# Fitting an antibody to a DUF3368 surface

How can an antibody cover a patch of nonpolar side chains while also satisfying the backbone groups and charges among them? That was the problem posed by this site on a DUF3368 domain-containing protein from Cyanophyceae. All the structures and outcomes here came from computation, and none was checked by experiment.

The target sequence: MIIVSDTSPIHNLAAINHLHLLQQLYGTVLIPEVVYRELTDLNFPVAGATEVQTFIWIQTCPVQDRILVEALSNELDIGEAEAIALAVEMKADQVLIDERRGRMVAARLNLSYTGIINLYS

The starting antibody Fv: VH: QVQLVQSGAEVKKPGASVKVSCKASGYTNTVGLINWVRQAPGQGLEWMGWIIIQNGYTNYAQKVQGRVTMTADTSTSTAYMDLRSLRSDDTAVYYCARAGNFYSLYDLSVWGQGTTVTVSS VL: DIVMTQTPLSLSVTPGQPASISCKSSQSLVLSAGISYLYWYLQKPGQPPQLLIYKASNRFSGVPDRFSGSGSGTDFTLKISRVEAEDVGIYYCMQTSGSPWTFGQGTKVEIK

In silico complex, binder last:
Amino acid sequence: MIIVSDTSPIHNLAAINHLHLLQQLYGTVLIPEVVYRELTDLNFPVAGATEVQTFIWIQTCPVQDRILVEALSNELDIGEAEAIALAVEMKADQVLIDERRGRMVAARLNLSYTGIINLYS
Amino acid sequence: QVQLVQSGAEVKKPGASVKVSCKASGYTNTVGLINWVRQAPGQGLEWMGWIIIQNGYTNYAQKVQGRVTMTADTSTSTAYMDLRSLRSDDTAVYYCARAGNFYSLYDLSVWGQGTTVTVSS
Amino acid sequence: DIVMTQTPLSLSVTPGQPASISCKSSQSLVLSAGISYLYWYLQKPGQPPQLLIYKASNRFSGVPDRFSGSGSGTDFTLKISRVEAEDVGIYYCMQTSGSPWTFGQGTKVEIK
Repeated sequence: MIIVSDTSPIHNLAAINHLHLLQQLYGTVLIPEVVYRELTDLNFPVAGATEVQTFIWIQTCPVQDRILVEALSNELDIGEAEAIALAVEMKADQVLIDERRGRMVAARLNLSYTGIINLYS
Repeated sequence: QVQLVQSGAEVKKPGASVKVSCKASGYTNTVGLINWVRQAPGQGLEWMGWIIIQNGYTNYAQKVQGRVTMTADTSTSTAYMDLRSLRSDDTAVYYCARAGNFYSLYDLSVWGQGTTVTVSS
Repeated sequence: DIVMTQTPLSLSVTPGQPASISCKSSQSLVLSAGISYLYWYLQKPGQPPQLLIYKASNRFSGVPDRFSGSGSGTDFTLKISRVEAEDVGIYYCMQTSGSPWTFGQGTKVEIK
């Protein structure tokens, strides 16, 4: 099972030391290049930064459909836009997005989605 | 470390088909794209497509679409490229390639040894 | 298809001298965050291609520091600061920005 994740689910699960739940539930997590950079390019330490650099089951994958990313970026931040576009491009089983607008857009594109709250239930 | 080992050389007649195997080892818990790249004698490199081993999803180059089928056997960690309706201009060395551990999925750093396919009447 | 154009197609170099290979793409190779999805490979005689540079400027593990990549967008350069005998072969650029993935025509590097 393959899931694509946006930045905030990675950050929030890492902050409470529960990031391995994603490995247990899905096996492999894909993240867009922009999500990797949002976690690792800051001047400050960010929960999740070390994990995306060291966990072999978190894979970074570029998004090639820049037309779709641009269209989605009109209503979503770049991390969410790339996560949704990558999920479409790679036929991912689910996309992990915490924000309501991101989940609504995923639903309109007929993507299966989940949020961090649903993982705790 | 990731290794790719390919099946041996093939000699075929026009109109036949060929199936080349690529066995992967040294990776764990990662999404793997097995890419197929060919090189005709004295010519450059031509990308044919990739397969995601974990879900069987494929992306074919348009030039070979309709004649190529890529499959994978997750139990043996082996990818296959089946090229049908062979023509003399399909004579080439066929390579499989993928990313090494800790690299982005499109960073093709690990290559098989190559499989020579000769199509002659 | 994204067309990758290499110049020169052949290069004869005196040992110890620098070499420079140009690769131009028919469209931008940037996908996100300023990253250009451009790769450089060396194919030595009788061997599969080996990765030298990934994402335009990053040296692959174990590649000598005499190899450097530069450029962004559509114009890229591979430089060898001092060519050695083991550097003989055909150099290819490759893009993974768009499907199909495409290679340049190759640059054959020889020692004078």

Numbering ran sequentially along each chain; binder residues are marked VH or VL, and unmarked ones belong to the target. At the start, CDR-H1 lay against the target's I2, T28 and L30, and CDR-H2 against M90 and K91. CDR-H3 followed the strand from Q59 to C61, while VL met E33, R37 and the stretch from P62 to R66. Each candidate was made from, and compared with, the best design so far, called the reference.

## CDR-H2 and the flanking loops

The first candidate carried VH N55→D, and it ranked far lower. The asparagine, in CDR-H2, had only grazed I2, M90 and K91, yet with aspartate the antibody could not be placed reliably. The two side chains are nearly the same shape, so the likely trouble was the added charge or the loss of a hydrogen-bond donor.

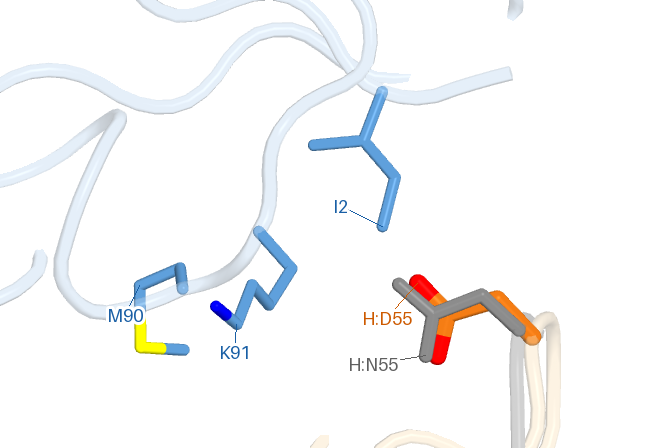
VH N55→D is overlaid on the reference pose, with the old side chain gray, the new one orange and target I2, M90 and K91 blue. In every panel, a dashed line is a polar contact in that particular model; the text follows the consensus of the predictions, so the two can differ.

With VH V31→Y + VL L31→Q + VL S32→R, computed binding went down sharply. VH V31 had rested on I2, T28 and L30, VL L31 had covered P62, Q64 and R66, and VL S32 had made only glancing contacts. No dependable complex emerged, so the blame could not be divided among the swaps.

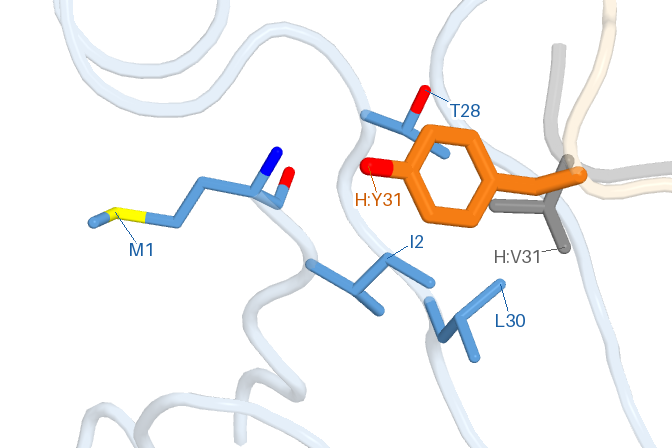
VH V31→Y is overlaid on the reference pose beside target M1, I2, T28 and L30.

VH Y57→H was predicted to be helpful and became the reference. In this CDR-H2 position, tyrosine had leaned on K91 alone. Histidine kept that contact, reached M90 and hydrogen-bonded to the backbone of E89. Its smaller ring, with nitrogens able to donate a hydrogen bond, probably suited the exposed backbone at the end of this target helix.

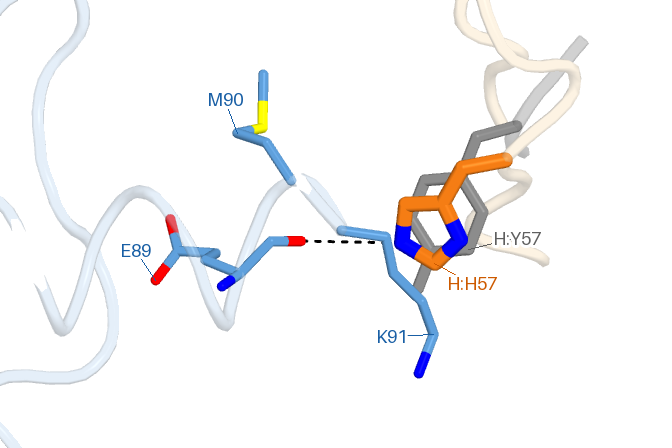
VH Y57→H is shown with target E89, M90 and K91.

## The target's strands and the VL edge

VH V31→Q + VL Y37→N brought a large predicted loss. The glutamine hydrogen-bonded to the backbones of M1 and T28, but gave up valine's contact with L30 and its backbone bond to Q59. VL N37 still bonded to E33 without lying against it as tyrosine had. New hydrogen bonds appeared elsewhere, while neighbouring CDR-H1 contacts with T28 and I56 vanished. The polar gains apparently did not repay what was lost.

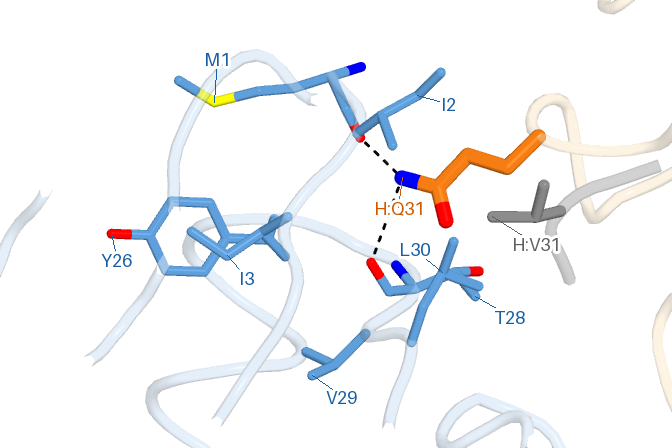
VH V31→Q is shown among target residues including M1, I2, T28 and L30.

The modelled interface deteriorated badly with VH L105→Y + VL I35→H. The CDR-H3 leucine had touched C61, whereas tyrosine also reached L30 and Q59 and paired its backbone with T60. VL position 35 only brushed E33 either way. However, CDR-H1 lost contacts with T28, I56 and Q59, suggesting that the large ring may have gained ground by crowding the adjacent loop.

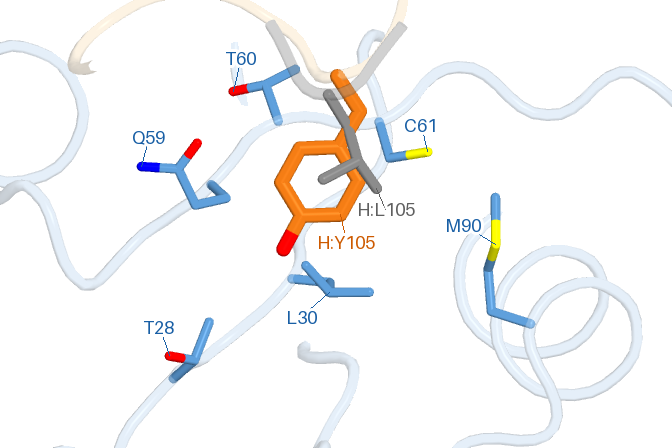
VH L105→Y is shown near target L30, Q59, T60 and C61.

Next came VH N55→M + VL S32→Y, which ranked far lower. In the current reference, VH N55 hydrogen-bonded to the backbones of M90 and K91, and VL S32 to E82. Methionine could not offer the same bonds, and tyrosine needed much more room than serine. Either might explain why no trustworthy pose was found.

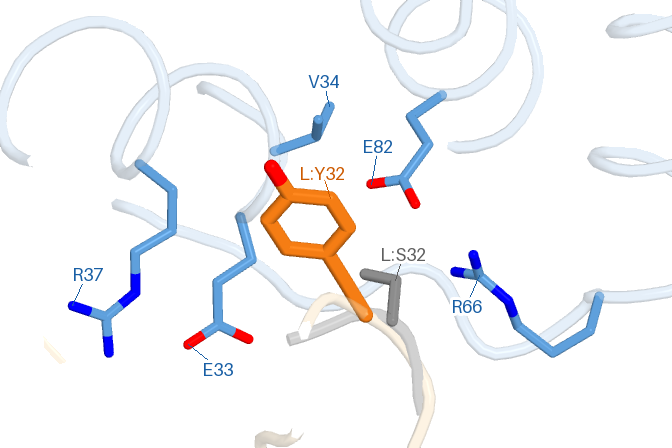
VL S32→Y is shown with target E33, V34, R37, R66 and E82.

With VH V31→Y + VH F102→L + VH L105→V, computed binding went up, and all three swaps were carried forward. VH Y31 lay against Q59 as well as I2, T28 and L30, and its backbone bond moved from Q59 to T28. VH L102 added T54 to the existing I56 contact. VH V105 touched Q59 and C61 and paired its backbone with T60. Valine favors extended backbones, which may have helped beside a strand, but this candidate did not separate the three effects.

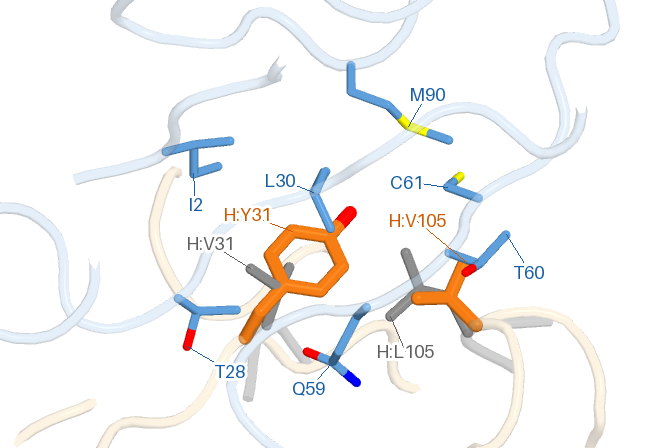
VH V31→Y and VH L105→V are shown with target I2, T28, L30, Q59, T60 and C61.

Reversing one of them, VH Y31→V, was predicted to be harmless but no better, so the reference kept its tyrosine. Valine let go of I2, stayed on T28 and L30, and returned the backbone bond to Q59, which VH T30 also touched again. The previous gain therefore seemed not to depend on this aromatic ring.

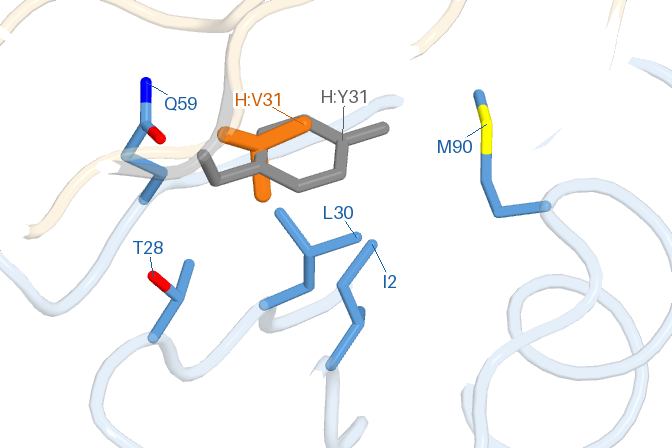
VH Y31→V is shown with target I2, T28, L30 and Q59.

VH Y31→V + VH Y103→M gave a predicted gain, and the pair entered the reference. VH V31 sat on L30 with its backbone bonded to Q59. In CDR-H3, VH Y103 had had no lasting target contact, and methionine merely skimmed Q59. Since the valine swap alone had been neutral, methionine was the likely source of the gain, although its direct contacts did not explain why.

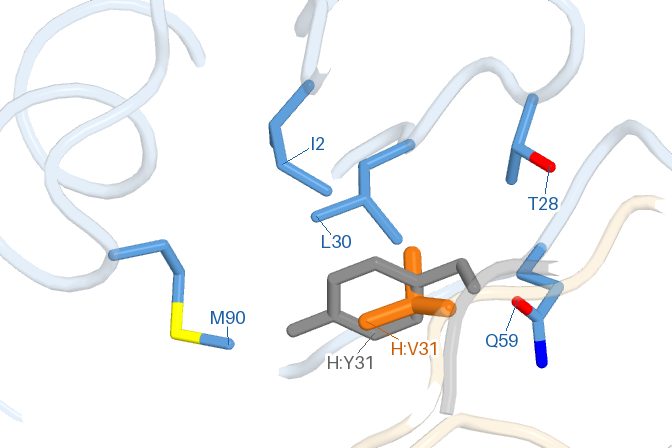
VH Y31→V is shown beside target I2, T28, L30, Q59 and M90.

## Contacts with the target's loops

VH N29→D left computed binding about level and was not kept. Both versions of this CDR-H1 residue lay against G27 and bonded to T28 through their own backbone. The same substitution had been very costly at VH position 55; here the hydrogen bond did not need the side chain, which probably made the charge tolerable.

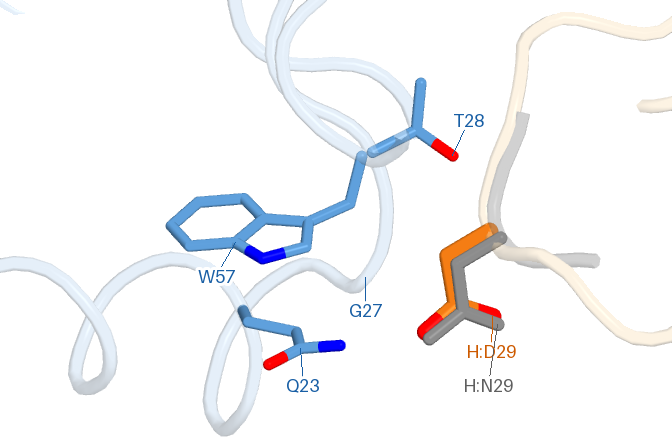
VH N29→D is shown with target Q23, G27, T28 and W57.

VL T96→S ranked alongside the reference, which stayed in place. This CDR-L3 residue bonded to Q64 through its backbone both before and after the swap. Threonine's extra methyl group appeared to contribute little.

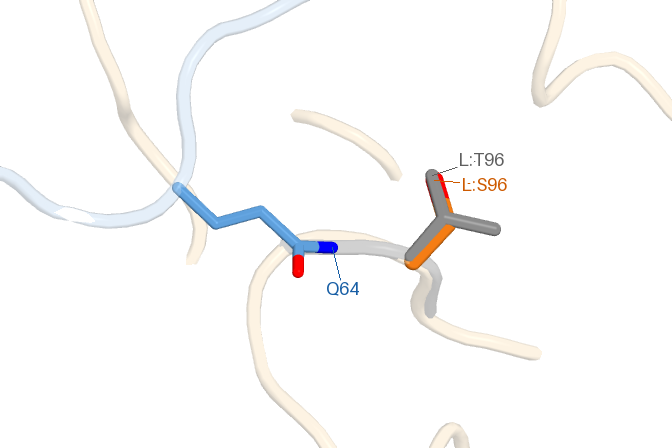
VL T96→S is shown with target Q64.

VH L33→K + VH Q54→N + VL L31→I was predicted to be very harmful. VH L33 had been just within reach of M90, VH Q54 had rested on I2, and VL L31 had spanned P62, Q64 and R66. The candidate had no reliable modelled position on the target. A charge near methionine, a shorter reach toward I2 and altered branching in CDR-L1 were all possible causes.

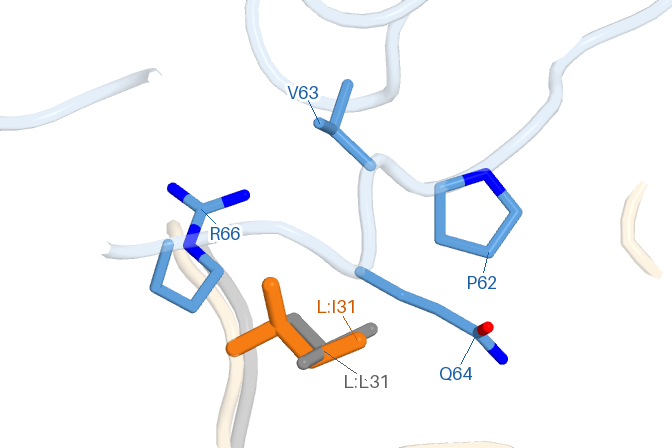
VL L31→I is overlaid on the reference pose beside target P62, V63, Q64 and R66.

VH L102→G made little predicted difference, and leucine was retained. It had touched T54 and I56, whereas glycine scarcely reached I56. Next door, VH M103 gained a backbone bond to Q59. Either that bond compensated, or the leucine's contacts had been worth little.

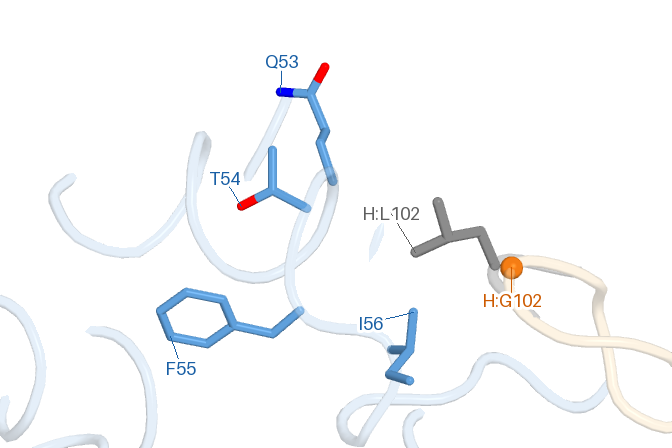
VH L102→G is shown with target Q53, T54, F55 and I56.

## Across the VH face

The single swap VH Q54→Y sent computed binding steeply down. Glutamine had simply rested on I2. Tyrosine kept that contact, added M1, and hydrogen-bonded to D93 and the M1 backbone, while VH N29 slipped off G27. These contacts did not account for so large a loss, a reminder that a busier interface can still rank lower.

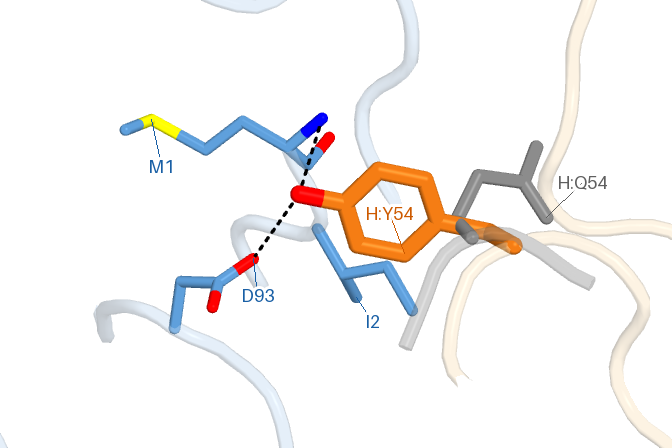
VH Q54→Y is shown with target M1, I2 and D93.

VH N29→Y + VH N55→Y + VH V105→Y put a tyrosine into each VH binding loop and produced a large predicted loss. The replaced residues had hydrogen-bonded to T28, to M90 and K91, and to T60, respectively. No credible arrangement remained to inspect. Excess bulk was plausible, and it fitted the earlier candidates with larger residues at VH positions 55 and 105, though those also carried other swaps.

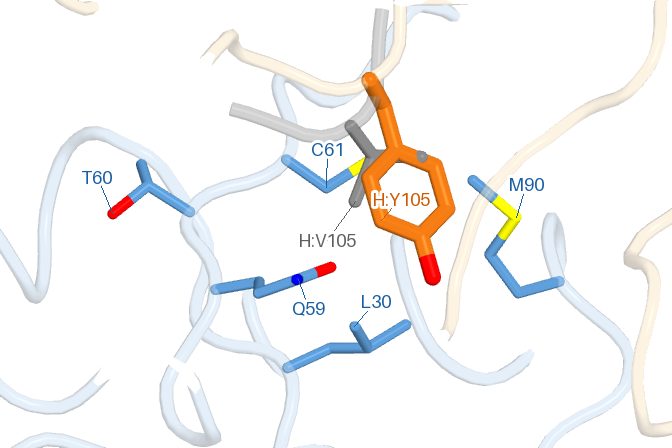
VH V105→Y is overlaid on the reference pose beside target L30, Q59, T60 and C61.

With VH V31→T + VH N101→Y, the ranking hardly moved, and neither swap was adopted. Threonine, shaped much like valine, preserved the L30 contact and added hydrogen bonds to T28 and Q59. VH Y101 lay on I56 as asparagine had. Meanwhile VH N29 and VH T30 lost their backbone bonds to T28, so CDR-H1 may simply have traded one set of bonds for another.

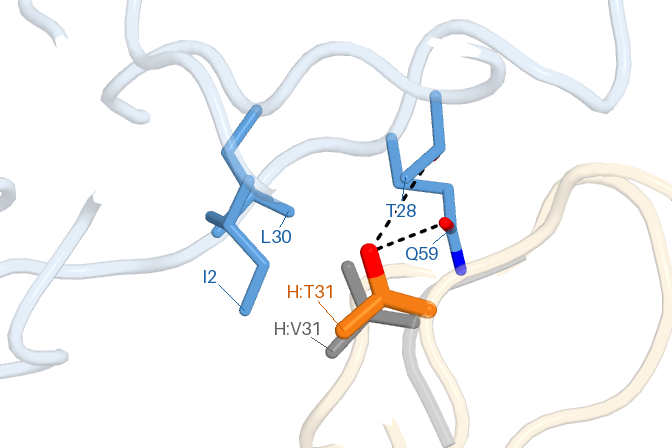
VH V31→T is shown with target I2, T28, L30 and Q59.

VH Q54→M + VH N55→Y + VH Y106→F ranked far lower. In the reference, VH Q54 met I2, VH N55 bonded to the backbones of M90 and K91, and VH Y106 covered C61, P62 and Q64. The new complex was too uncertain to interpret. Losing the asparagine was again a suspect, but the other swaps could not be cleared.

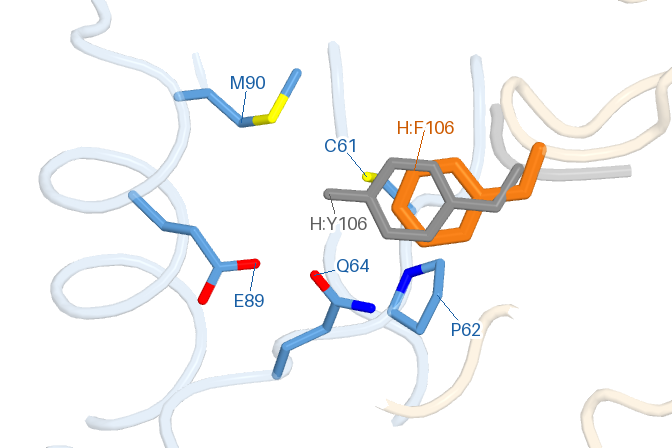
VH Y106→F is shown with target C61, P62, Q64, E89 and M90.

## The whole interface

The best design was the reference established by VH Y31→V + VH Y103→M. It differed from the start by VH Y57→H + VH F102→L + VH Y103→M + VH L105→V, ranked far higher, and had a confidently predicted interface.

Its sequence: VH: QVQLVQSGAEVKKPGASVKVSCKASGYTNTVGLINWVRQAPGQGLEWMGWIIIQNGHTNYAQKVQGRVTMTADTSTSTAYMDLRSLRSDDTAVYYCARAGNLMSVYDLSVWGQGTTVTVSS VL: DIVMTQTPLSLSVTPGQPASISCKSSQSLVLSAGISYLYWYLQKPGQPPQLLIYKASNRFSGVPDRFSGSGSGTDFTLKISRVEAEDVGIYYCMQTSGSPWTFGQGTKVEIK

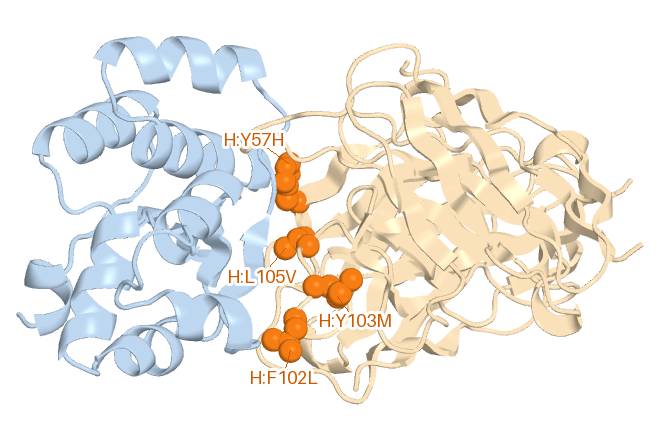
The final complex is shown with the target pale blue, the binder pale orange and the side chains that differ from the start as orange spheres.

So what did this target want from a binder? In CDR-H2, the predictions favored compact hydrogen-bonding side chains facing the backbone from E89 to K91: asparagine at VH 55 and histidine at VH 57, with glutamine at VH 54 against I2. In CDR-H3, they favored methionine over tyrosine at VH 103, in a loop where VH V105 paired with the T60 backbone and VH Y106 covered C61, P62 and Q64. VL completed the modelled interface, with VL L31 against P62, Q64 and R66, and with VL Y37 and VL K55 offering E33 a hydrogen bond and a salt bridge.

There was more freedom at VH 31, where valine, tyrosine and threonine all kept contact with L30, and in the swaps tried at VH 29, VH 102 and VL 96. The predictions argued most directly against aspartate at VH 55 and tyrosine at VH 54. On the weaker evidence of combined swaps, they also discouraged bulky residues at VH 55 and VL 32, and tyrosine at VH 105.